# Shaping a minibinder for a transketolase subunit

The target is the C-terminal subunit of transketolase from the uncultured marine thaumarchaeote KM3_46_G10. The binding site is made largely of loops, with neighboring strands and helices, and mixes hydrophobic side chains with polar groups.

Target sequence: MARSKVPTVYSDSQEFEIGKGITLRDGNDCTIAATGITVKMALDAAEKLQQDGISCRVIDCFTIKPIDKDILEKSARETGGIVTCEEHNIMGGFGSAVAEVVSESYPVPIRRIGAQDKFGESARDNEIPQLLEKHGITSINIEKTVKDIRSKQ

The starting binder, a helical protein of 92 residues: SDEEIEELIRLYYRRRDPEEFARLALELAKEFLRKVEREPFETIEEIEARFLEFLLELFSRGASEERAERLARYVADAIIYRLFYVYLKRRQ

This is the structural model for those sequences.
Amino acid sequence: MARSKVPTVYSDSQEFEIGKGITLRDGNDCTIAATGITVKMALDAAEKLQQDGISCRVIDCFTIKPIDKDILEKSARETGGIVTCEEHNIMGGFGSAVAEVVSESYPVPIRRIGAQDKFGESARDNEIPQLLEKHGITSINIEKTVKDIRSKQ
Amino acid sequence: SDEEIEELIRLYYRRRDPEEFARLALELAKEFLRKVEREPFETIEEIEARFLEFLLELFSRGASEERAERLARYVADAIIYRLFYVYLKRRQ
């Protein structure tokens, strides 16, 4: 039932706002912050980690500039560690931007997964999985990295 | 619009201005949701397939089939989880 005092249109604007991330999966044991195609990998990793009793938050940050500082600070505070994941795209440098925000707001351990190759992409579609795997951009590596960050005591 | 599509193609191939790329991708997502307002989707895979179809149709006006497919997948990958989240919230 629609609420009489809330316009339906403004909800649309809030949810598509540049610089706003969204939490796709809640959890308090670690945050996985992801962009682009790595979001699915993060969700897959979080599901498998849950089977091991590790409850991961997954946030889709969408943009690097502007970055959602509020969601990152909240996630750092509530989970105590962040794993970032990114792939080759025009929004490269995501992990560094996250580290800068978190170090100034609520410092926690951060691990970064991604490639830093900024030159043009010429790979065909069937070669993209091999490039991601070569750079360790995989759900298995996300799982391993979450476990590693938690084991640092 | 055709002008926005050409700008997205330029931004993608030039690897420039990720904020403007994101803004244009959001506008495409908003347009898509209005177009499918009455279509039921149960899974992210269903809405993703429809969104890729929508994007491919638009991008093929300004690029070869291969380039249009690459751009469509890139745009969809950037925004699909946000798109599905908004779709589900509106359905509730």

Initially, the binder's helix 2 lies against target Phe16, Ile18 and Phe62, while its helix 4 also reaches target residues including Glu15, Ile22 and Ile37. Every structure and outcome here is computed rather than measured, with effects judged from the predicted interface.

Each design is compared with its parent sequence, the best one so far. Residues belong to the binder unless marked as the target's.

## The binder's loops and helix 1

Problem: The first design has glutamate in place of Arg16 and glycine in place of Arg38. Neither loop arginine holds a steady contact with the target. Does replacing them matter?

Solution: The design outperforms the start in silico and becomes the parent sequence. The new residues make no steady contact either, but Tyr12 and Arg15 gain hydrogen bonds to target Asn89, and Arg23 meets target Ile18. Lys89 loses its packing against target Glu15. The benefit looks indirect and cannot be assigned to either mutation.

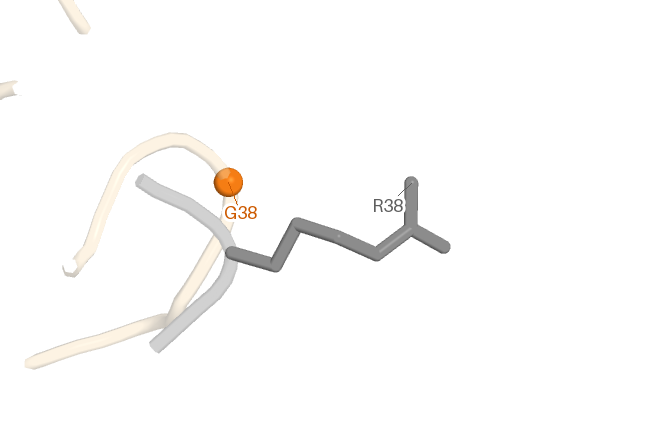
Glycine (new, orange) in place of Arg38 (old, gray), with no target residues, elsewhere blue, near enough to draw. Dashes in these pictures mark polar contacts in a single prediction; the text counts only contacts that most of the models share.

Problem: Leu11, in helix 1, only grazes target Ile90. What happens with valine in place of Leu11?

Solution: The modelled interface deteriorates. Valine has no steady target contact, and Tyr12 loses its hydrogen bond to target Asn89. A shorter, beta-branched side chain may support this helix less well.

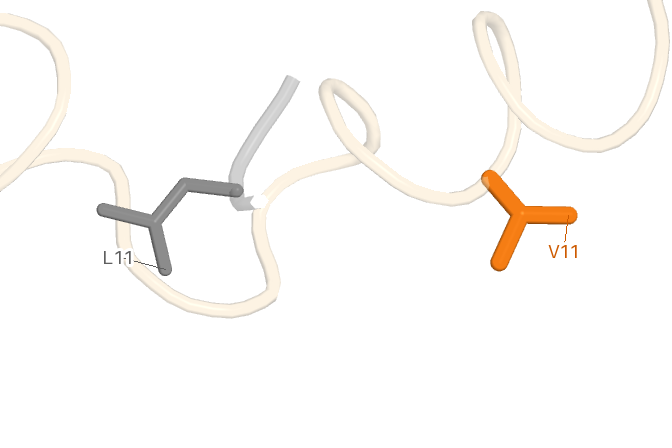
Valine in place of Leu11, with the old binder laid onto the new pose and no target residue close enough to show.

## Helix 4 and its neighbors

Problem: Ala78 sits against target Gly36. How does serine in place of Ala78 fare?

Solution: It is disfavored by the calculation. Serine still meets target Gly36, but the binder shifts: Tyr12 and Arg15 lose their hydrogen bonds to target Asn89, and Arg15 pairs with target Glu87. A hydroxyl may be awkward in this snug spot, at least in this parent sequence.

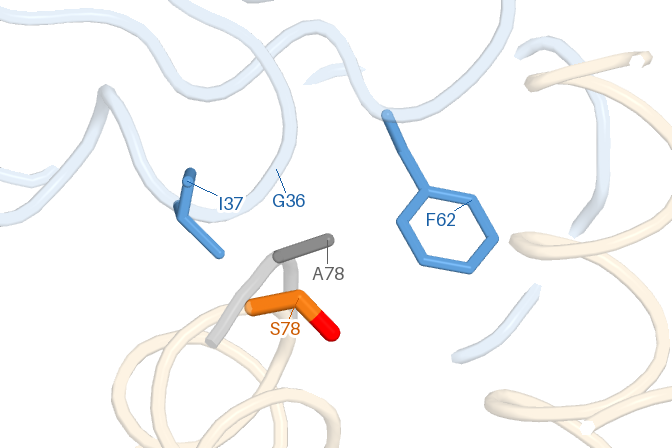
Serine in place of Ala78, beside target Gly36, Ile37 and Phe62.

Problem: Tyr13 brushes target Glu121, and Lys89 now has no steady partner. What about tryptophan in place of Tyr13 and aspartate in place of Lys89?

Solution: This design underperforms badly in silico. Trp13 skims target Asp125, Asp89 lands near target Asp12, and the hydrogen bonds from Tyr12 and Arg15 to target Asn89 disappear. Repulsion between the aspartates is plausible, though the tryptophan may contribute.

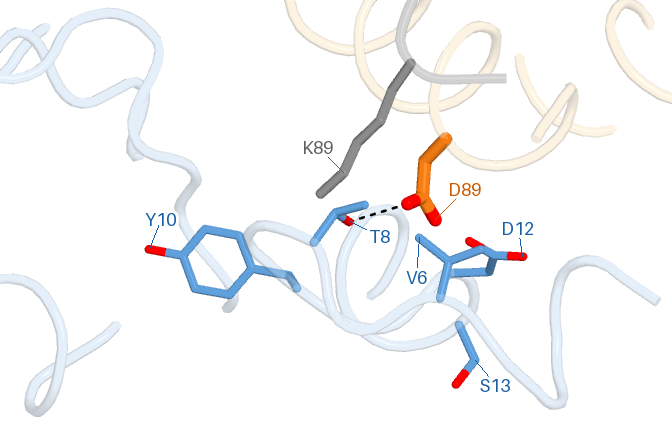
Aspartate in place of Lys89, with target Tyr10, Asp12 and Ser13.

Problem: Arg70 forms a salt bridge with target Asp125, while Arg90 lightly touches target Ser13. What follows from valine in place of Arg70 and glutamine in place of Arg90?

Solution: The calculation disfavors the pair. Val70 touches target Asp125 without the salt bridge, and Gln90 hydrogen-bonds to the backbone of target Tyr10. The binder moves, losing hydrogen bonds to target Asn89 and the contact between Phe21 and target Ile90. Those losses may outweigh the new bond.

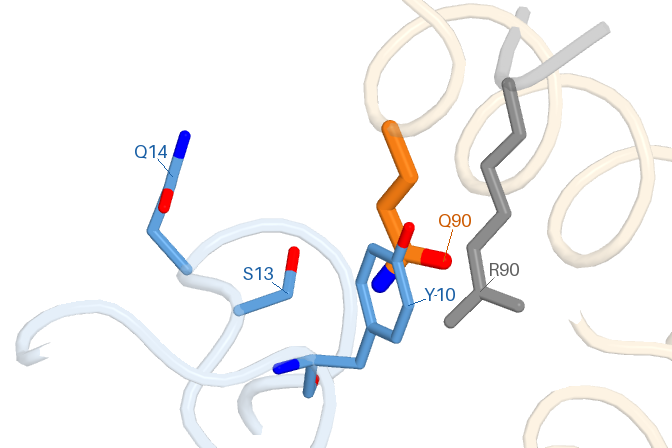
Glutamine in place of Arg90, near target Tyr10, Ser13 and Gln14.

Problem: This design has histidine in place of Arg15, glutamate in place of Arg23 and tyrosine in place of Arg82. Arg15 hydrogen-bonds to target Asn89, and Arg23 rests on target Ile18. Arg82 lies against target Phe16 and Ile22, bonds to the backbone of target Lys20 and Asp60, and forms a salt bridge with that aspartate. How does the interface respond?

Solution: It deteriorates sharply in the model. No reliable pose emerges, so the new contacts are unknown. Losing the Arg82 network is a likely cause, but the other mutations also remove residues that engage the target.

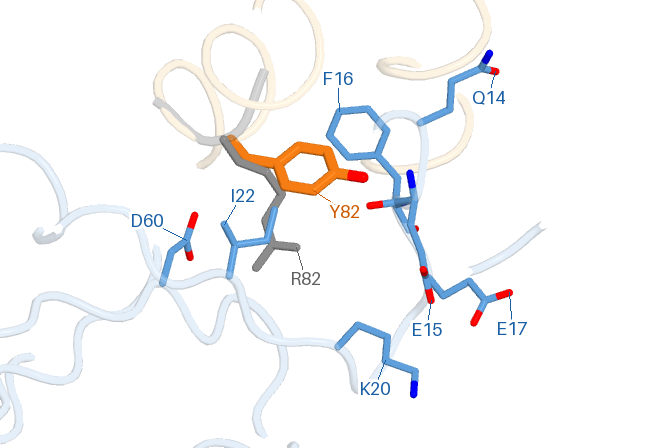
Tyrosine in place of Arg82, laid onto the parent's pose among target Phe16, Lys20, Ile22 and Asp60.

## Where helices 2 and 4 meet the target

Problem: Lys30 leans on target Phe16. What does arginine in place of Lys30 do?

Solution: The modelled interface improves, and this becomes the parent sequence. Arg30 keeps the aromatic contact and adds hydrogen bonds to the backbone of target Ser13 and Phe16. The charge is unchanged, so the gain probably comes from the guanidinium group, whose spread of hydrogen-bond donors suits a loop's exposed carbonyls.

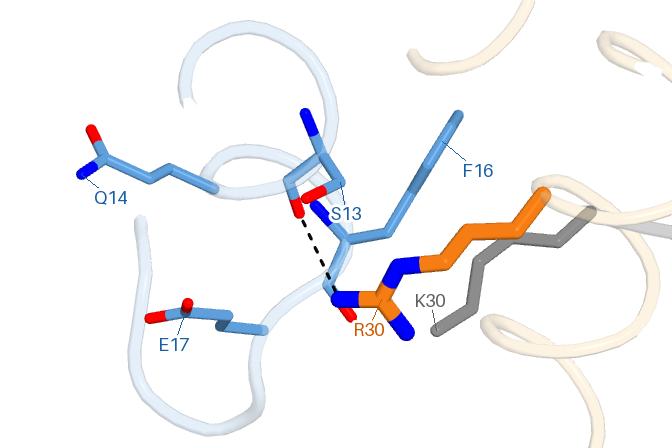
Arginine in place of Lys30, alongside target Ser13, Gln14, Phe16 and Glu17.

Problem: Glu16 now grazes target Ile90, Ala78 meets target Gly36, and Arg82 bonds to target Glu15, Lys20 and Asp60. What comes of leucine in place of Glu16, tyrosine in place of Ala78 and lysine in place of Arg82?

Solution: The combination is strongly disfavored by the calculation. Leu16 remains peripheral, Tyr78 reaches target Phe62, and the binder shifts. Lys82 retains the backbone bond to target Lys20 but loses those to target Glu15 and Asp60, along with the salt bridge. Lysine's poorer bonding, tyrosine's bulk or both could be responsible.

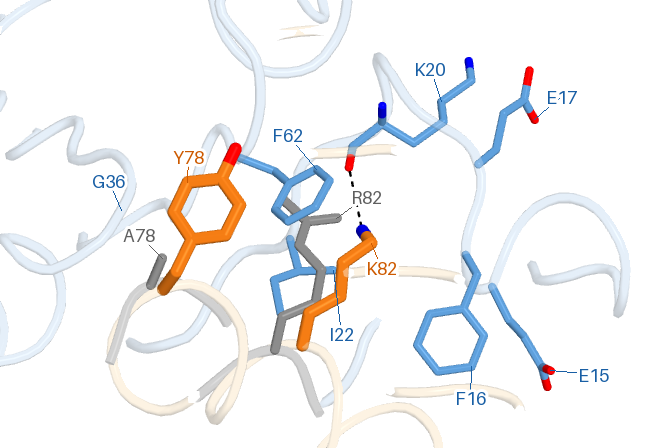
Lysine in place of Arg82 and tyrosine in place of Ala78, with target Phe16, Lys20, Gly36 and Phe62.

Problem: Pro18 contacts target Ile90, Arg23 contacts target Ile18, and Tyr74 lies against target Ile37 while hydrogen-bonding to target Glu87. What about leucine in place of Pro18, phenylalanine in place of Arg23 and serine in place of Tyr74?

Solution: In silico, the design falls far below its parent. Phe23 still meets target Ile18, but Leu18 and Ser74 have no steady partners in the altered pose. Serine is probably too short to stand in for tyrosine, and removing proline may reshape the start of helix 2.

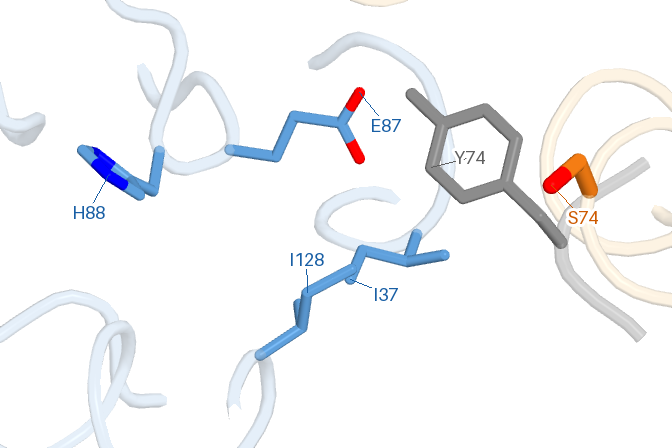
Serine in place of Tyr74, with target Ile37, Glu87, His88 and Ile128.

Problem: Neither Phe21 nor Glu53, in helix 3, steadily touches the target in this parent. What is the effect of tyrosine in place of Phe21 and arginine in place of Glu53?

Solution: The modelled interface deteriorates greatly. Neither new residue engages the target, yet the binder moves, Pro18 leaves target Ile90, and Arg30 loses its bond to target Ser13. Contacts at the mutated positions do not explain this.

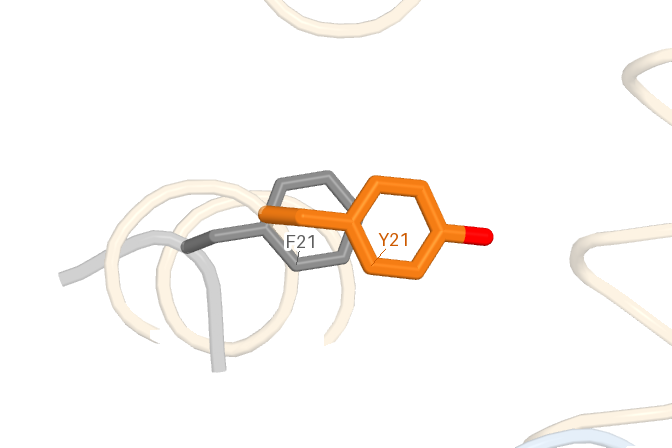
Tyrosine in place of Phe21, with no target residue within drawing range.

Problem: Arg70 touches target Asp125, while Arg34 and Phe84 lack steady contacts. How does a design fare with glutamate in place of Arg34, glutamate in place of Arg70 and tryptophan in place of Phe84?

Solution: The calculation favors it, making it the parent sequence. Glu34 meets target Thr8 and hydrogen-bonds to target Ser11. Nearby, Leu33 gains contact with target Tyr10, and Glu37 with target Thr8. Trp84 has no steady partner, and Glu70 sits near the like charge of target Asp125. The added loop contacts may outweigh that repulsion, although no mutation is tested alone.

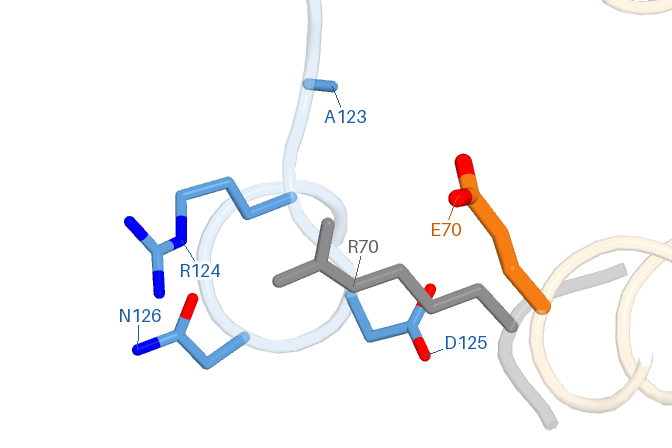
Glutamate in place of Arg70, near target Ala123, Arg124, Asp125 and Asn126.

## Around target Phe62

Problem: Leu26 nestles among target Phe16, Ile18 and Phe62. What happens with tryptophan in place of Leu26?

Solution: The design underperforms by a wide margin in silico. Trp26 keeps only target Phe62, and the binder repositions, breaking the bonds from Tyr12 and Arg15 to target Asn89. The indole ring seems too large for a hollow that accommodates leucine.

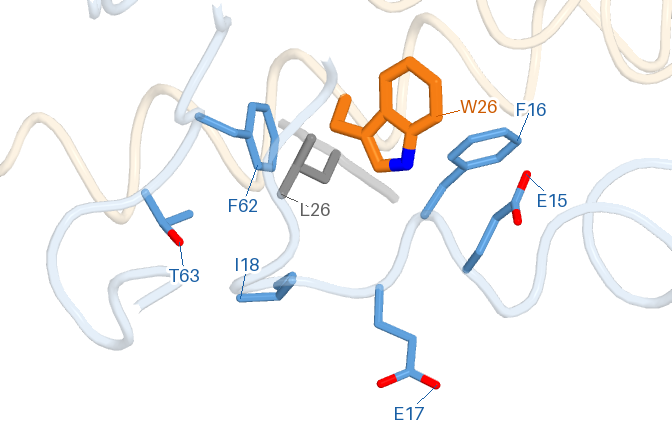
Tryptophan in place of Leu26, among target Phe16, Ile18, Phe62 and Thr63.

Problem: Ala25 makes only glancing contact with target Phe62. What does isoleucine in place of Ala25 change?

Solution: The computed result is about the same, and the parent sequence stays. Ile25 settles against target Phe62, but Tyr12 and Tyr74 lose contacts with target Asn89, and Pro18 with target Met91. Gains and losses may cancel.

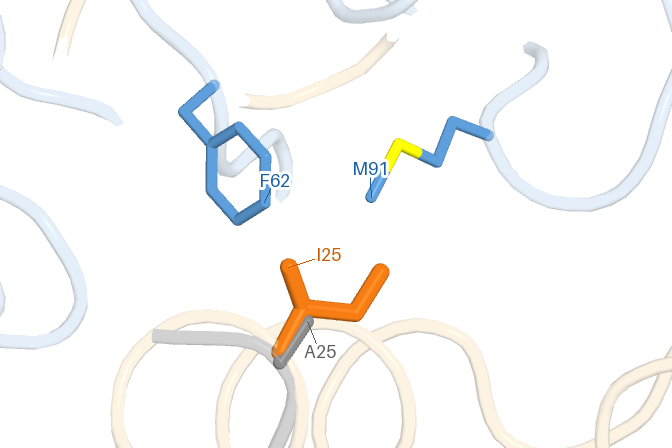
Isoleucine in place of Ala25, with target Phe62 and Met91.

Problem: Phe21 now rests on target Ile90, Ala25 brushes target Phe62, and Ala78 meets target Gly36. What if a design combines tyrosine in place of Phe21, isoleucine in place of Ala25 and serine in place of Ala78?

Solution: It roughly matches the parent in silico and is not carried forward. Tyr21 and Ser78 keep the old contacts, and Ile25 engages target Phe62 more fully. Arg30 gains a backbone bond to target Tyr10, while Tyr12 loses its bond to target Asn89. Tyr21 and Ser78 both appear in earlier disfavored designs, so their effects probably depend on the surrounding sequence.

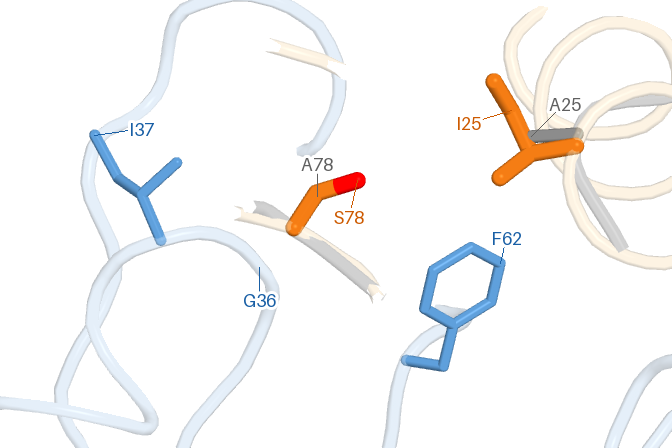
Serine in place of Ala78 and isoleucine in place of Ala25, near target Gly36, Ile37 and Phe62.

## The target's N-terminal loop

Problem: Arg30 bonds to target Ser11 and Ser13 and lies against target Phe16, while Glu70 touches target Asp125. What results from asparagine in place of Arg30 and alanine in place of Glu70?

Solution: The calculation strongly disfavors this design. Asn30 keeps only its contact with target Phe16, Ala70 hardly reaches target Asp125, and the pose changes. Asparagine is probably too short to bond to the loop, and any relief of repulsion at position 70 fails to compensate.

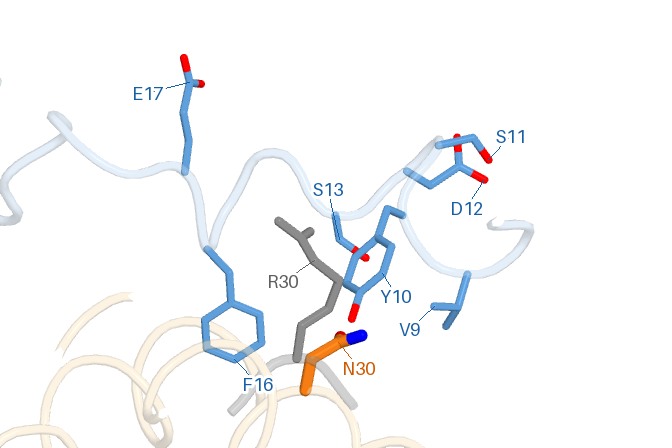
Asparagine in place of Arg30, beside target Tyr10, Ser11, Ser13 and Phe16.

Problem: Glu37 and Arg90 both touch target Tyr10 and bond to the backbone of target Val9. Arg90 also forms a salt bridge with target Glu15. What about tyrosine in place of Glu37 and phenylalanine in place of Arg90?

Solution: The design underperforms severely in silico, and its placement is too uncertain to read contacts from. The aromatic rings presumably cannot reproduce the polar links to the loop, though each mutation's share is unknown.

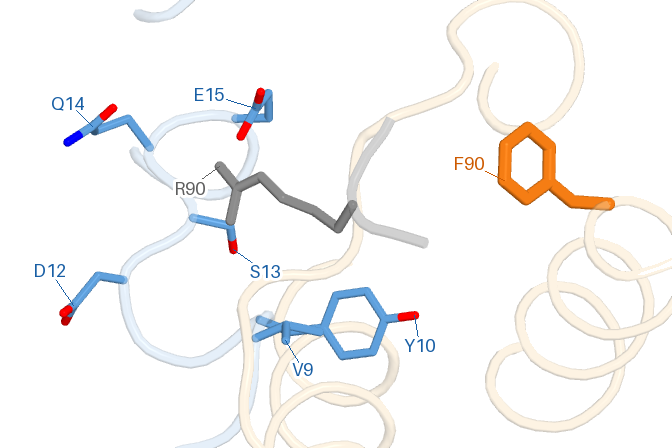
Phenylalanine in place of Arg90, laid onto the parent's pose near target Val9, Tyr10, Ser13 and Glu15.

Problem: Leu33 touches both target Tyr10 and target Phe16. How does methionine in place of Leu33 compare?

Solution: The modelled interface deteriorates steeply. Met33 keeps target Phe16 but loses target Tyr10, and Glu34 lets go of target Thr8 and Ser11. Leucine's branched shape may seat the loop in a way that flexible methionine cannot.

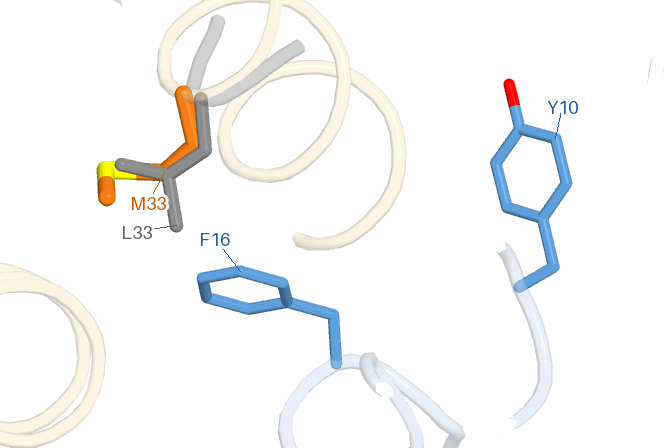
Methionine in place of Leu33, with target Tyr10 and Phe16.

## The whole interface

The best design carries glutamate in place of Arg16, Arg34 and Arg70, arginine in place of Lys30, glycine in place of Arg38 and tryptophan in place of Phe84. It far outperforms the start in silico, and its interface is predicted with confidence.

Final sequence: SDEEIEELIRLYYRREDPEEFARLALELAREFLEKVEGEPFETIEEIEARFLEFLLELFSRGASEERAEELARYVADAIIYRLWYVYLKRRQ

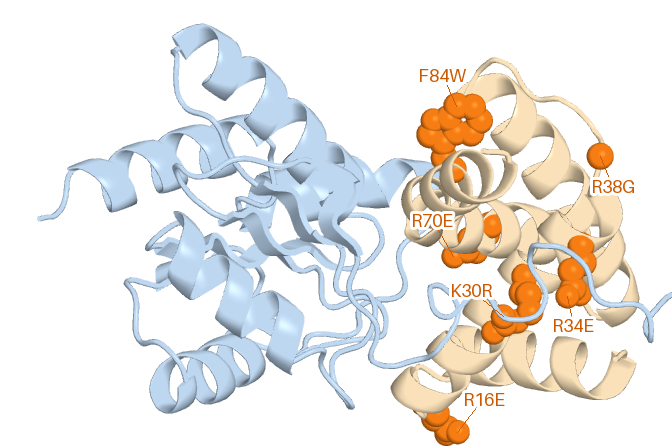
The final complex, with the target pale blue, the binder pale orange and side chains that differ from the start as orange spheres.

The predictions favor a closely fitted hydrophobic center over target Tyr10, Phe16, Ile18 and Phe62. Leucine suits binder positions 26 and 33, where tryptophan and methionine, respectively, each cost a great deal.

Around that center, they favor long polar side chains that reach the target's backbone. Arginine at position 30 has the clearest support. Arg82, Arg90, Glu34 and Glu37 also bond to the target, though their evidence comes from combined mutations. At the other end, the favored pose keeps Tyr12 and Arg15 bonded to target Asn89, Pro18 against target Ile90, and Tyr74 bonded to target Glu87.

The calculations suggest keeping position 78 small and avoiding an acid at position 89, near target Asp12, although like charges are tolerated at position 70. They also argue against trading the backbone-binding arginines for shorter or aromatic residues.